Changing an antibody Fv against a DUF1902 domain-containing protein

The target is a DUF1902 domain-containing protein from Hyphomicrobiales.

Target sequence: MDTITISAVAFEEEGVWVVQGIEYDICTHAKDPASVPTAFMRAIAENACITQHLGREPLQGIKPAPARFKALFDEAVTQVKPVRDGLGLPHLPIAAMDIRLAEHA

Starting Fv, with heavy (HC) and light (LC) chains each numbered sequentially: VH: EVQLQQSGAELVRPGASVKLSCKASGYTFTSFRIHWVKQTPVHGLEWIGAIYFGSGRAVYNQKFKGKATLTADISSTTAYMELRSLTSEDSAVYFCISFEGPYTIAYWGQGTTLTVSS VL: DIVMTQSPSSLAVSAGEKVTLSCKSSQSLSLGDNGSNNLAWYQQKPGLSPTLLIYWASDRASGVPDRFTGSGSGTDFTLTITSVQAEDLAVYYCKQSLKGYTFGGGTKLEIK

Folding the sequences together gives this model.
């Protein structure tokens, strides 16, 4: 598995922060903006484990997000520092993480 | 590695408009945004806005709305900034900036000097 | 809008000395209560374009020497150069990126 980039856009909807992956259509929630990186990386780890349990490479077969989220991500200016430790990620060769906050979906 | 080549110095009269360019090269220019920054001795560095090649949409510092218009030509990998209704306050060095990946590597163009003089 | 204030406006030091540059924001640059800080430091040598030194308040950009250290959080941030070299002659700018982008007024460092 070559190195991968994992990106997400987060936006507030009805009092919660929706966190939507870009390269992988993985969606989760966080209680506040500070929790967004941890919530996203937990969702990535869970999906990597699930795909491996199914006999696939981690995250193999998960499609990109719908185009409207790619557009929202591209236009988002505020970045959030990614989480680097404490999550026990499987052997994912992550070259970069890019998590952004959007004003709304 | 991304390289940004900006257009040459401009000398213009008040009231005119000017269009500055920033050509990106050396790399796939598909998902990045180009930021524009103004530098003067009085105000230092001021962020003008950014243009997103994926959507063609621009975002602006409120101070520069109505003054600056940002566009991009995907086929030539060139970003443009048009400044209208020029006054001496618009005389500055203007930089374009590209980030490689998530904000961790910043490439600055060489700067374009704009002089607005009667 | 967030106002960024740098101090001092200029200073001159001898090579090998330690310097500390201050950057203060009018609003907290933390994302949430315990979030990261959206602050970067840039170096602009005479006649050249600025280059990134520090991002997330304390992370050095690739190729930046260990003598450059960013610190601080919330509204108060510091760039420390532990043993100033002749090539460190530059203007240093901080930048917030929490709400749009705002640069500080810069600190000019001269080597005597």
């Amino acid at each position: 598995m070559d190195t991968i980039t994992i990106s997400a856009v987060a936006f507030e909807e009805e009092g919660v922060w929706v966190v939507q992956g870009i390269e992988y259509d993985i969606c989760t929630h966080a209680k506040d903006p500070a929790s967004v990186p941890t919530a996203f990386m937990r969702a990535i780890a869970e999906n990597a484990c699930i795909t491996q349990h199914l006999g696939r490479e981690p995250l193999q077969g998960i499609k990109p997000a719908p185009a409207r989220f790619k557009a929202l991500f591209d236009e988002a200016v505020t970045q959030v520092k990614p989480v680097r430790d404490g999550l026990g990620l499987p052997h994912l060769p992550i070259a970069a993480m890019d998590i952004r906050l959007a004003e709304h979906a | 590695e991304v390289q940004l080549q900006q257009s040459g110095a401009e000398l213009v009269r008040p009231g005119a408009s000017v269009k500055l360019s920033c050509k990106a090269s050396g790399y796939t220019f598909t998902s990045f945004r180009i930021h524009w920054v103004k530098q003067t001795p009085v105000h230092g560095l001021e962020w003008i806005g950014a243009i997103y090649f994926g959507s063609g949409r621009a975002v602006y510092n409120q101070k520069f709305k109505g003054k600056a218009t940002l566009t991009a030509d995907i086929s030539s990998t060139t970003a443009y900034m048009e400044l209208r209704s020029l006054t001496s306050e618009d005389s500055a060095v203007y930089f374009c900036i590209s980030f490689e990946g998530p904000y961790t590597i910043a490439y600055w163009g060489q700067g374009t000097t704009l002089t607005v003089s009667s | 809008d967030i106002v960024m204030t740098q101090s001092p406006s200029s200073l001159a030091v001898s090579a090998g000395e330690k310097v500390t540059l201050s950057c203060k924001s009018s609003q907290s640059l933390s994302l949430g209560d315990n979030g990261s800080n959206n602050l970067a430091w840039y170096q602009q040598k005479p006649g050249l374009s600025p280059t990134l030194l520090i991002y997330w308040a304390s992370d050095r950009a690739s190729g930046v020497p260990d003598r450059f250290t960013g610190s601080g959080s919330g509204t108060d941030f510091t760039l420390t150069i532990t043993s100033v070299q002749a090539e460190d002659l530059a203007v240093y700018y901080c930048k917030q990126s929490l709400k749009g982008y705002t640069f500080g007024g810069g600190t000019k460092l001269e080597i005597k």

All structures and outcomes here are computed predictions, untested by experiment.

1. Is the interaction with the target likely to be reinforced by HC Y52H + Y103R + T104R? Prediction: No, it is likely undermined, and the starting design remains the parent. In CDR-H2, Tyr52 rests against target Asp74 and Glu75, whereas the smaller histidine reaches only Asp74. In CDR-H3, the contact of Tyr103 with target Gln79 is lost, and neither arginine finds a lasting partner. The reduced packing may explain the setback.

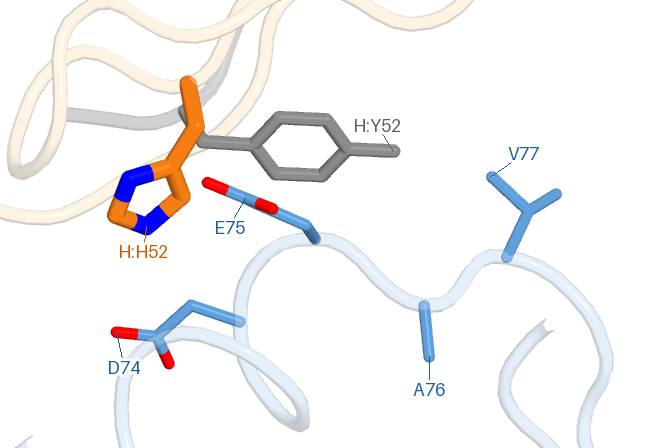
HC Y52H beside target Asp74 and Glu75, with the old side chain gray, the new one orange and target residues blue. Only one of the repeated predictions is pictured each time, with dashes for its possible hydrogen bonds; the discussion ignores those that don't recur across predictions.

2. Is HC Y52W with LC L31V + S97R harmful or helpful to the complex? Prediction: Very harmful, so the parent stays. In the parent, LC Leu31 of CDR-L1 lies against target Pro33, Val80 and Leu101, and LC Ser97 grazes target Thr78. Valine may be too short for that nonpolar patch, and tryptophan or arginine too bulky, but the variant cannot be placed reliably enough to tell.

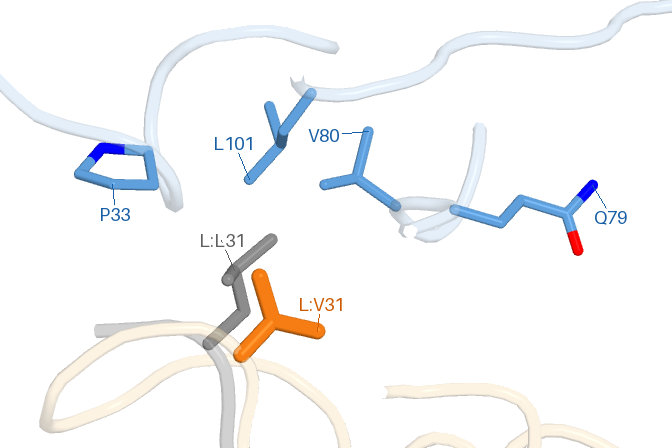
LC L31V near target Pro33, Val80 and Leu101.

3. Will the target be bound less tightly after HC Y52F + S55D with LC L98I? Prediction: No, about equally tightly, and the parent is retained. HC Phe52 keeps target Asp74 but loses Glu75, while HC Asp55 makes no lasting contact. LC residue 98 hydrogen-bonds to target Thr78 through its backbone, which isoleucine also supplies. New contacts from CDR-H3 to target Gln79 and Pro82 may offset the loss.

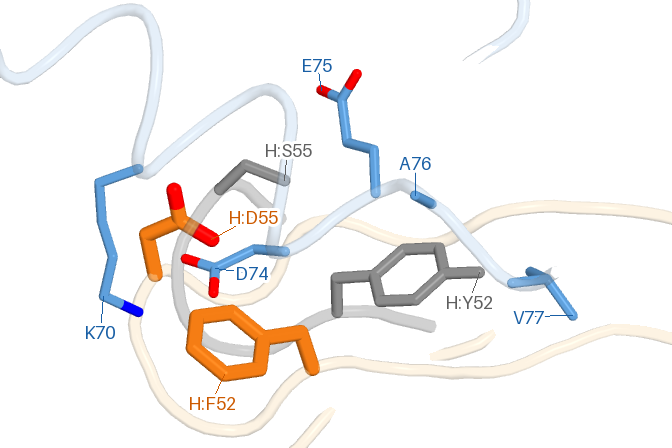
HC Y52F + S55D near target Lys70, Asp74 and Glu75.

4. How would you characterise the effect of HC Y52H + Y103R + A106E on binding? Prediction: Favourable; binding improves, and this variant becomes the parent. As in trial 1, packing against target Glu75 and Gln79 is lost, and HC residue 106 engages the target neither before nor after. The contacts do not explain the gain. What separates the two trials is having HC Glu106 and keeping HC Thr104.

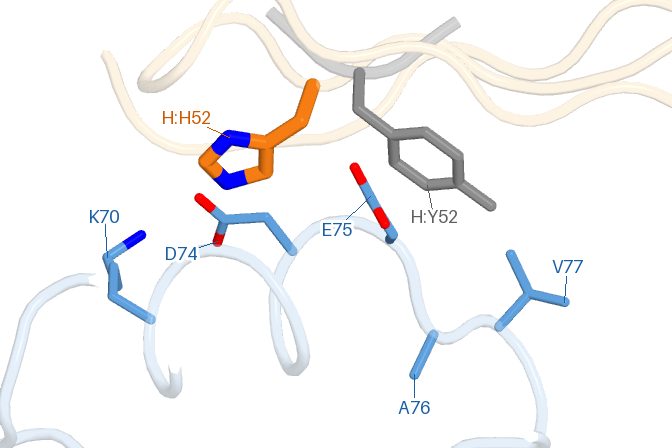
HC Y52H near target Lys70, Asp74 and Glu75.

5. Does the variant carrying HC R33A with LC L29V + G35K + L98I enhance binding? Prediction: Yes, and it becomes the parent. Alanine removes a positive charge in CDR-H1 from beside target Arg100, plausibly easing repulsion, although HC Arg103 now approaches that same residue. HC Pro102 and Arg103 gain contacts with target Gln79, while LC Leu31 loses target Leu101. LC Val29 has no steady partner, LC Lys35 only brushes target Lys81, and LC Ile98 preserves the backbone bond. No single change can take the credit.

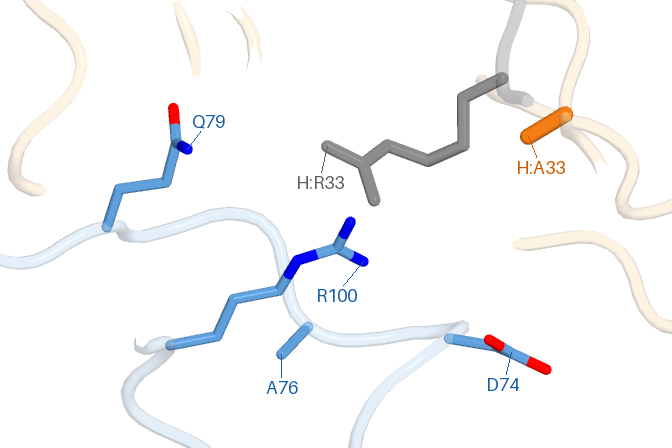
HC R33A near target Ala76, Gln79 and Arg100.

6. Would HC G101N with LC D59E + S97L + I98K likely compromise the hold on the target? Prediction: Yes, severely, so the parent stays. The contacts reveal little: LC Glu59 retains the salt bridge to target Lys81, and LC Lys98 the backbone bond to target Thr78. HC residue 101 loses only a faint contact with target Asp98. Larger side chains at HC 101 and LC 97 may strain the CDR3 loops.

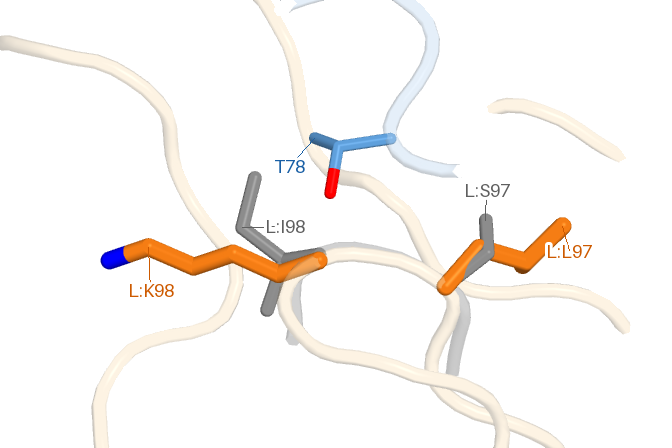
LC S97L + I98K beside target Thr78.

7. Is the interaction likely to be reinforced by HC S31D + E100D + T104R? Prediction: No, it is likely left much as it is, and the parent stands. In CDR-H1, Asp31 turns a glancing contact with target Lys70 into a salt bridge, but also lies near the negative target Asp74, so attraction and repulsion may cancel. HC Asp100 has no partner, HC Arg104 merely grazes target Pro82, and CDR-H3 loses contacts with target Gln79.

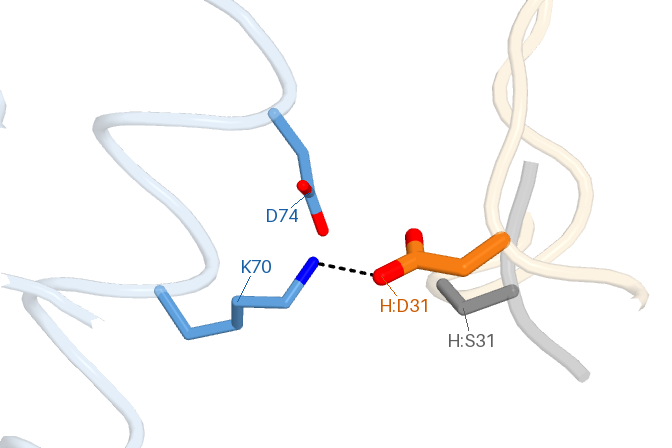
HC S31D near target Lys70 and Asp74.

8. Is HC H52Y with LC G32S + K35G + I98L harmful or helpful to the complex? Prediction: Harmful, and the changes are dropped. HC Tyr52 regains target Glu75 but gives up histidine's hydrogen bond to target Asp74. In CDR-L1, where two of the changes fall, Ser36 loses its bond to the backbone of target Lys81. Either loss could matter; LC Leu98 keeps the backbone bond to target Thr78.

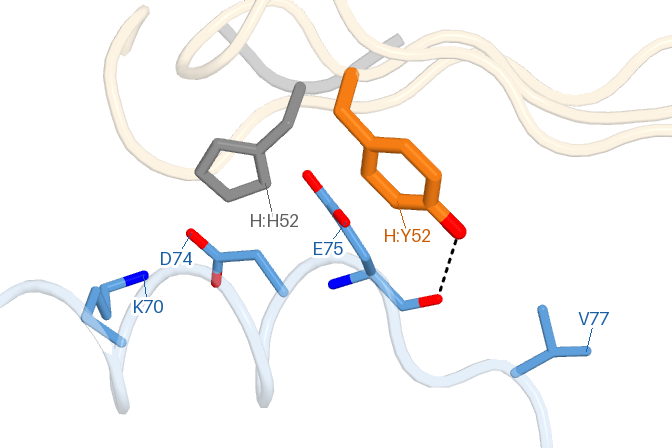
HC H52Y beside target Asp74 and Glu75.

9. Will the target be bound less tightly after HC H52D + G101D with LC S97G? Prediction: Yes, far less tightly, so the parent is kept. HC Asp52 replaces a hydrogen bond to target Asp74 with a like charge, and HC Asp101 brings another carboxylate close to target Asp98. Repulsion at both sites is a likely cause. LC contacts with target Lys81 and Pro82 also lapse.

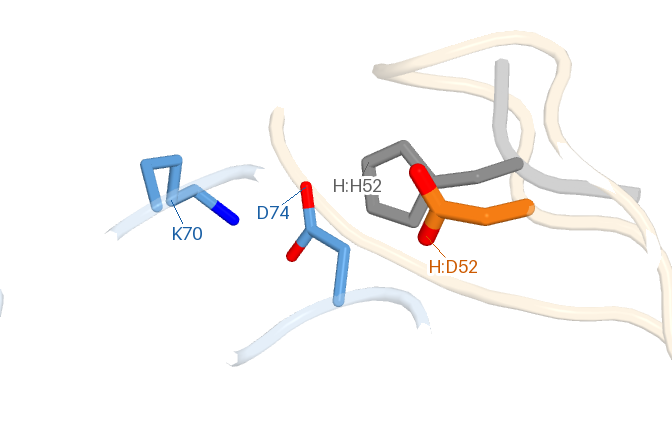
HC H52D near target Lys70 and Asp74.

10. How would you characterise the effect of HC F53P + A58T + T104R on binding? Prediction: Favourable; binding improves, giving a new parent. Unlike threonine, HC Arg104 hydrogen-bonds to target Gln79, while HC Pro102 and Arg103 release that residue and Arg103 leaves target Arg100. HC Pro53 and Thr58 make little or no contact but may reshape CDR-H2, where Ser55 now bonds to target Asp74 and Arg57 spreads across target Ala71 and Asp74. HC Arg104 forms no such bond in trials 1 and 7, so its value seems to depend on its surroundings.

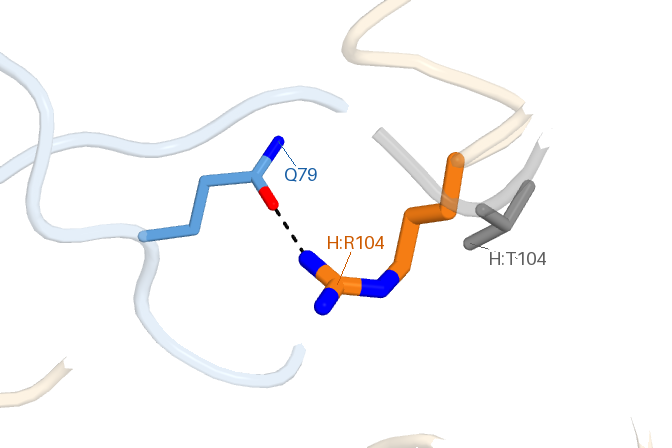
HC T104R beside target Gln79.

11. Does the variant carrying HC H52R + R57K with LC W56E enhance binding? Prediction: No, it greatly reduces binding, and the parent stays. No dependable pose emerges, so only the old contacts offer clues. Trp56 of CDR-L2 covers target Gln79 through Pro82 with a broad ring that glutamate cannot mimic. The HC changes may also disturb His52's packing on target Asp74 and Arg57's salt bridge to target Glu75.

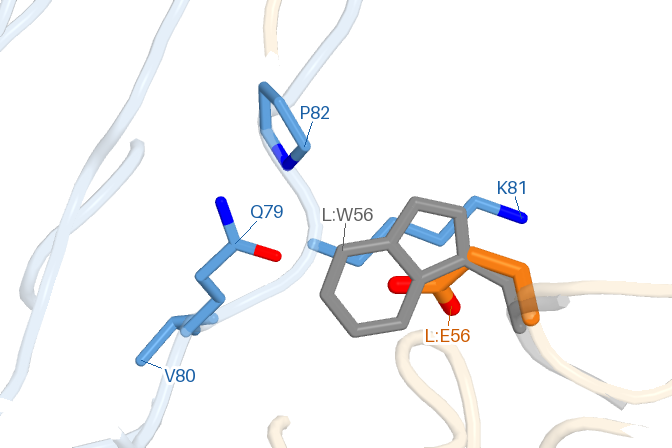
LC W56E laid onto the parent's pose, beside target Gln79 through Pro82.

12. Would LC W56R + I98L + Y101S likely compromise the hold on the target? Prediction: Yes, severely, and the parent is retained. The variant's placement is uncertain. It lacks both LC Trp56 and Tyr101 of CDR-L3, which leans on target Val77 and hydrogen-bonds to its backbone. Losing these rings is a likelier cause than restoring LC Leu98, which earlier parents carry.

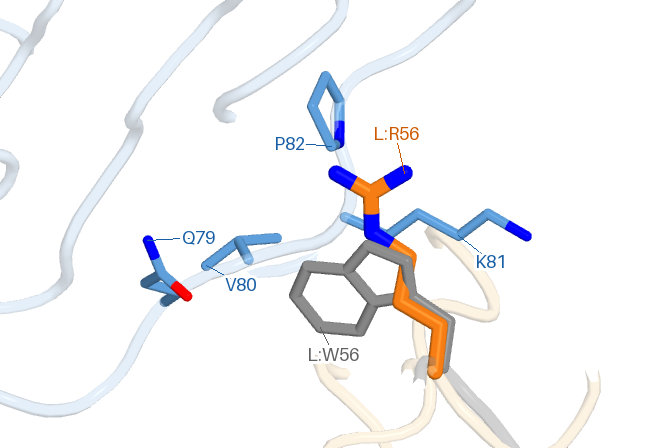
LC W56R laid onto the parent's pose, beside target Gln79 through Pro82.

13. Is the interaction likely to be reinforced by HC G101S + P102L + R104I? Prediction: No, it likely stays about the same, and the parent stands. HC Ser101 adds hydrogen bonds to target Asp98 and Arg100, and HC Leu102 extends proline's packing to target Met97. However, nonpolar HC Ile104 cannot keep arginine's bond to target Gln79. Gains and losses plausibly balance.

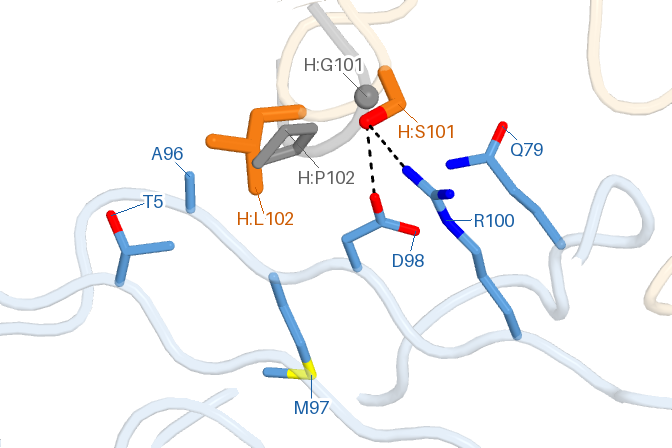
HC G101S + P102L near target Thr5, Met97, Asp98 and Arg100.

14. Is HC S55E + P102A + R103I with LC I98V harmful or helpful to the complex? Prediction: Very harmful, so the changes are dropped. HC Glu55 exchanges a hydrogen bond to target Asp74 for probable repulsion, and HC Arg57 switches its salt bridge from target Glu75 to Asp74. HC Ala102 loses target Thr5, while HC residue 103 remains peripheral. LC Val98 keeps its backbone bond, but LC Tyr101 loses its bond to target Val77. An acid at HC 55 is tolerated in trial 3, so charge alone may not be responsible.

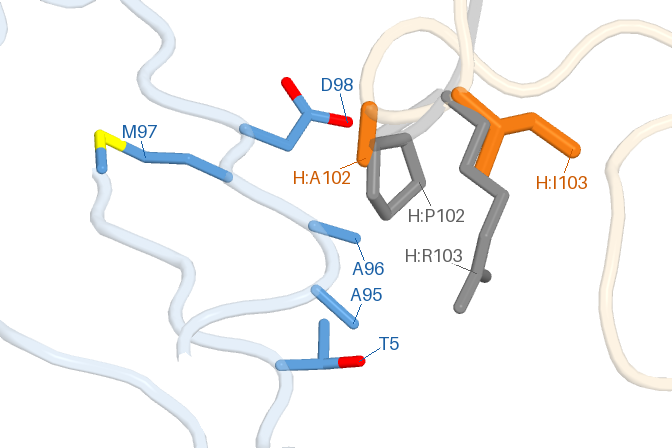
HC P102A + R103I near target Thr5, Ala96, Met97 and Asp98.

15. Will the target be bound less tightly after LC L31Y + I98N + Y101N? Prediction: Yes, far less tightly, and the parent stays. LC Asn101 scarcely reaches target Val77, losing tyrosine's packing and hydrogen bond. LC Tyr31 trades target Val80 for Thr78 and Leu101, while LC Asn98 preserves the backbone bond. Poorer coverage of the target's valines may explain the decline.

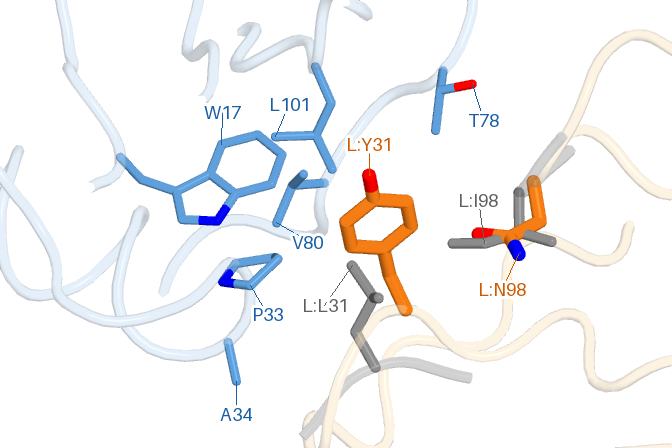
LC L31Y + I98N near target Pro33, Thr78, Val80 and Leu101.

The best design comes from trial 10 and is predicted to be far better than the start. It carries HC R33A + Y52H + F53P + A58T + Y103R + T104R + A106E and LC L29V + G35K + L98I.

Final sequence: VH: EVQLQQSGAELVRPGASVKLSCKASGYTFTSFAIHWVKQTPVHGLEWIGAIHPGSGRTVYNQKFKGKATLTADISSTTAYMELRSLTSEDSAVYFCISFEGPRRIEYWGQGTTLTVSS VL: DIVMTQSPSSLAVSAGEKVTLSCKSSQSVSLGDNKSNNLAWYQQKPGLSPTLLIYWASDRASGVPDRFTGSGSGTDFTLTITSVQAEDLAVYYCKQSIKGYTFGGGTKLEIK

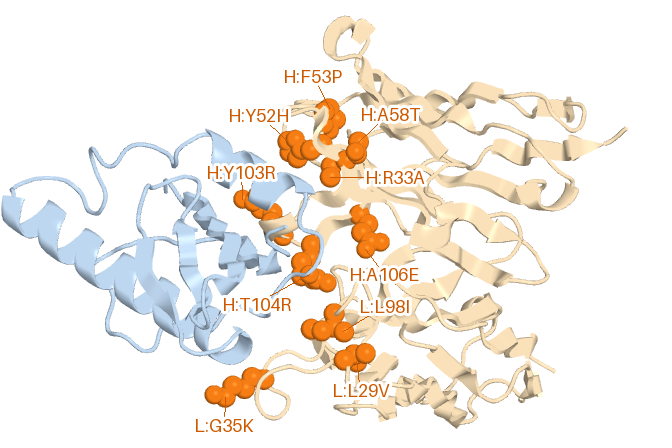
The whole final complex, with the target pale blue, the binder pale orange and side chains that differ from the start as orange spheres.

The predictions favour a binder that covers the target's Val77 to Pro82 loop, using aromatic rings at LC Trp56 and Tyr101 and a nonpolar LC Leu31, supported by HC Trp47 and Phe99. Polar LC Ser36, LC Asn38 and HC Arg104 supply hydrogen bonds, and acidic LC Asp59 pairs with target Lys81. LC 98 bonds through its backbone and accepts leucine or isoleucine.

Facing target Asp74 and Glu75, they favour hydrogen-bond donors at HC His52 and Ser55 and a positive HC Arg57. Along the target strand around Asp98, glycine or serine suits HC 101, and proline or leucine suits HC 102. They disfavour acids at HC 52 and 101, glutamate at HC 55, loss of the LC aromatic rings and, possibly, arginine at HC 33 beside target Arg100. Because every trial combines changes, each preference remains an inference.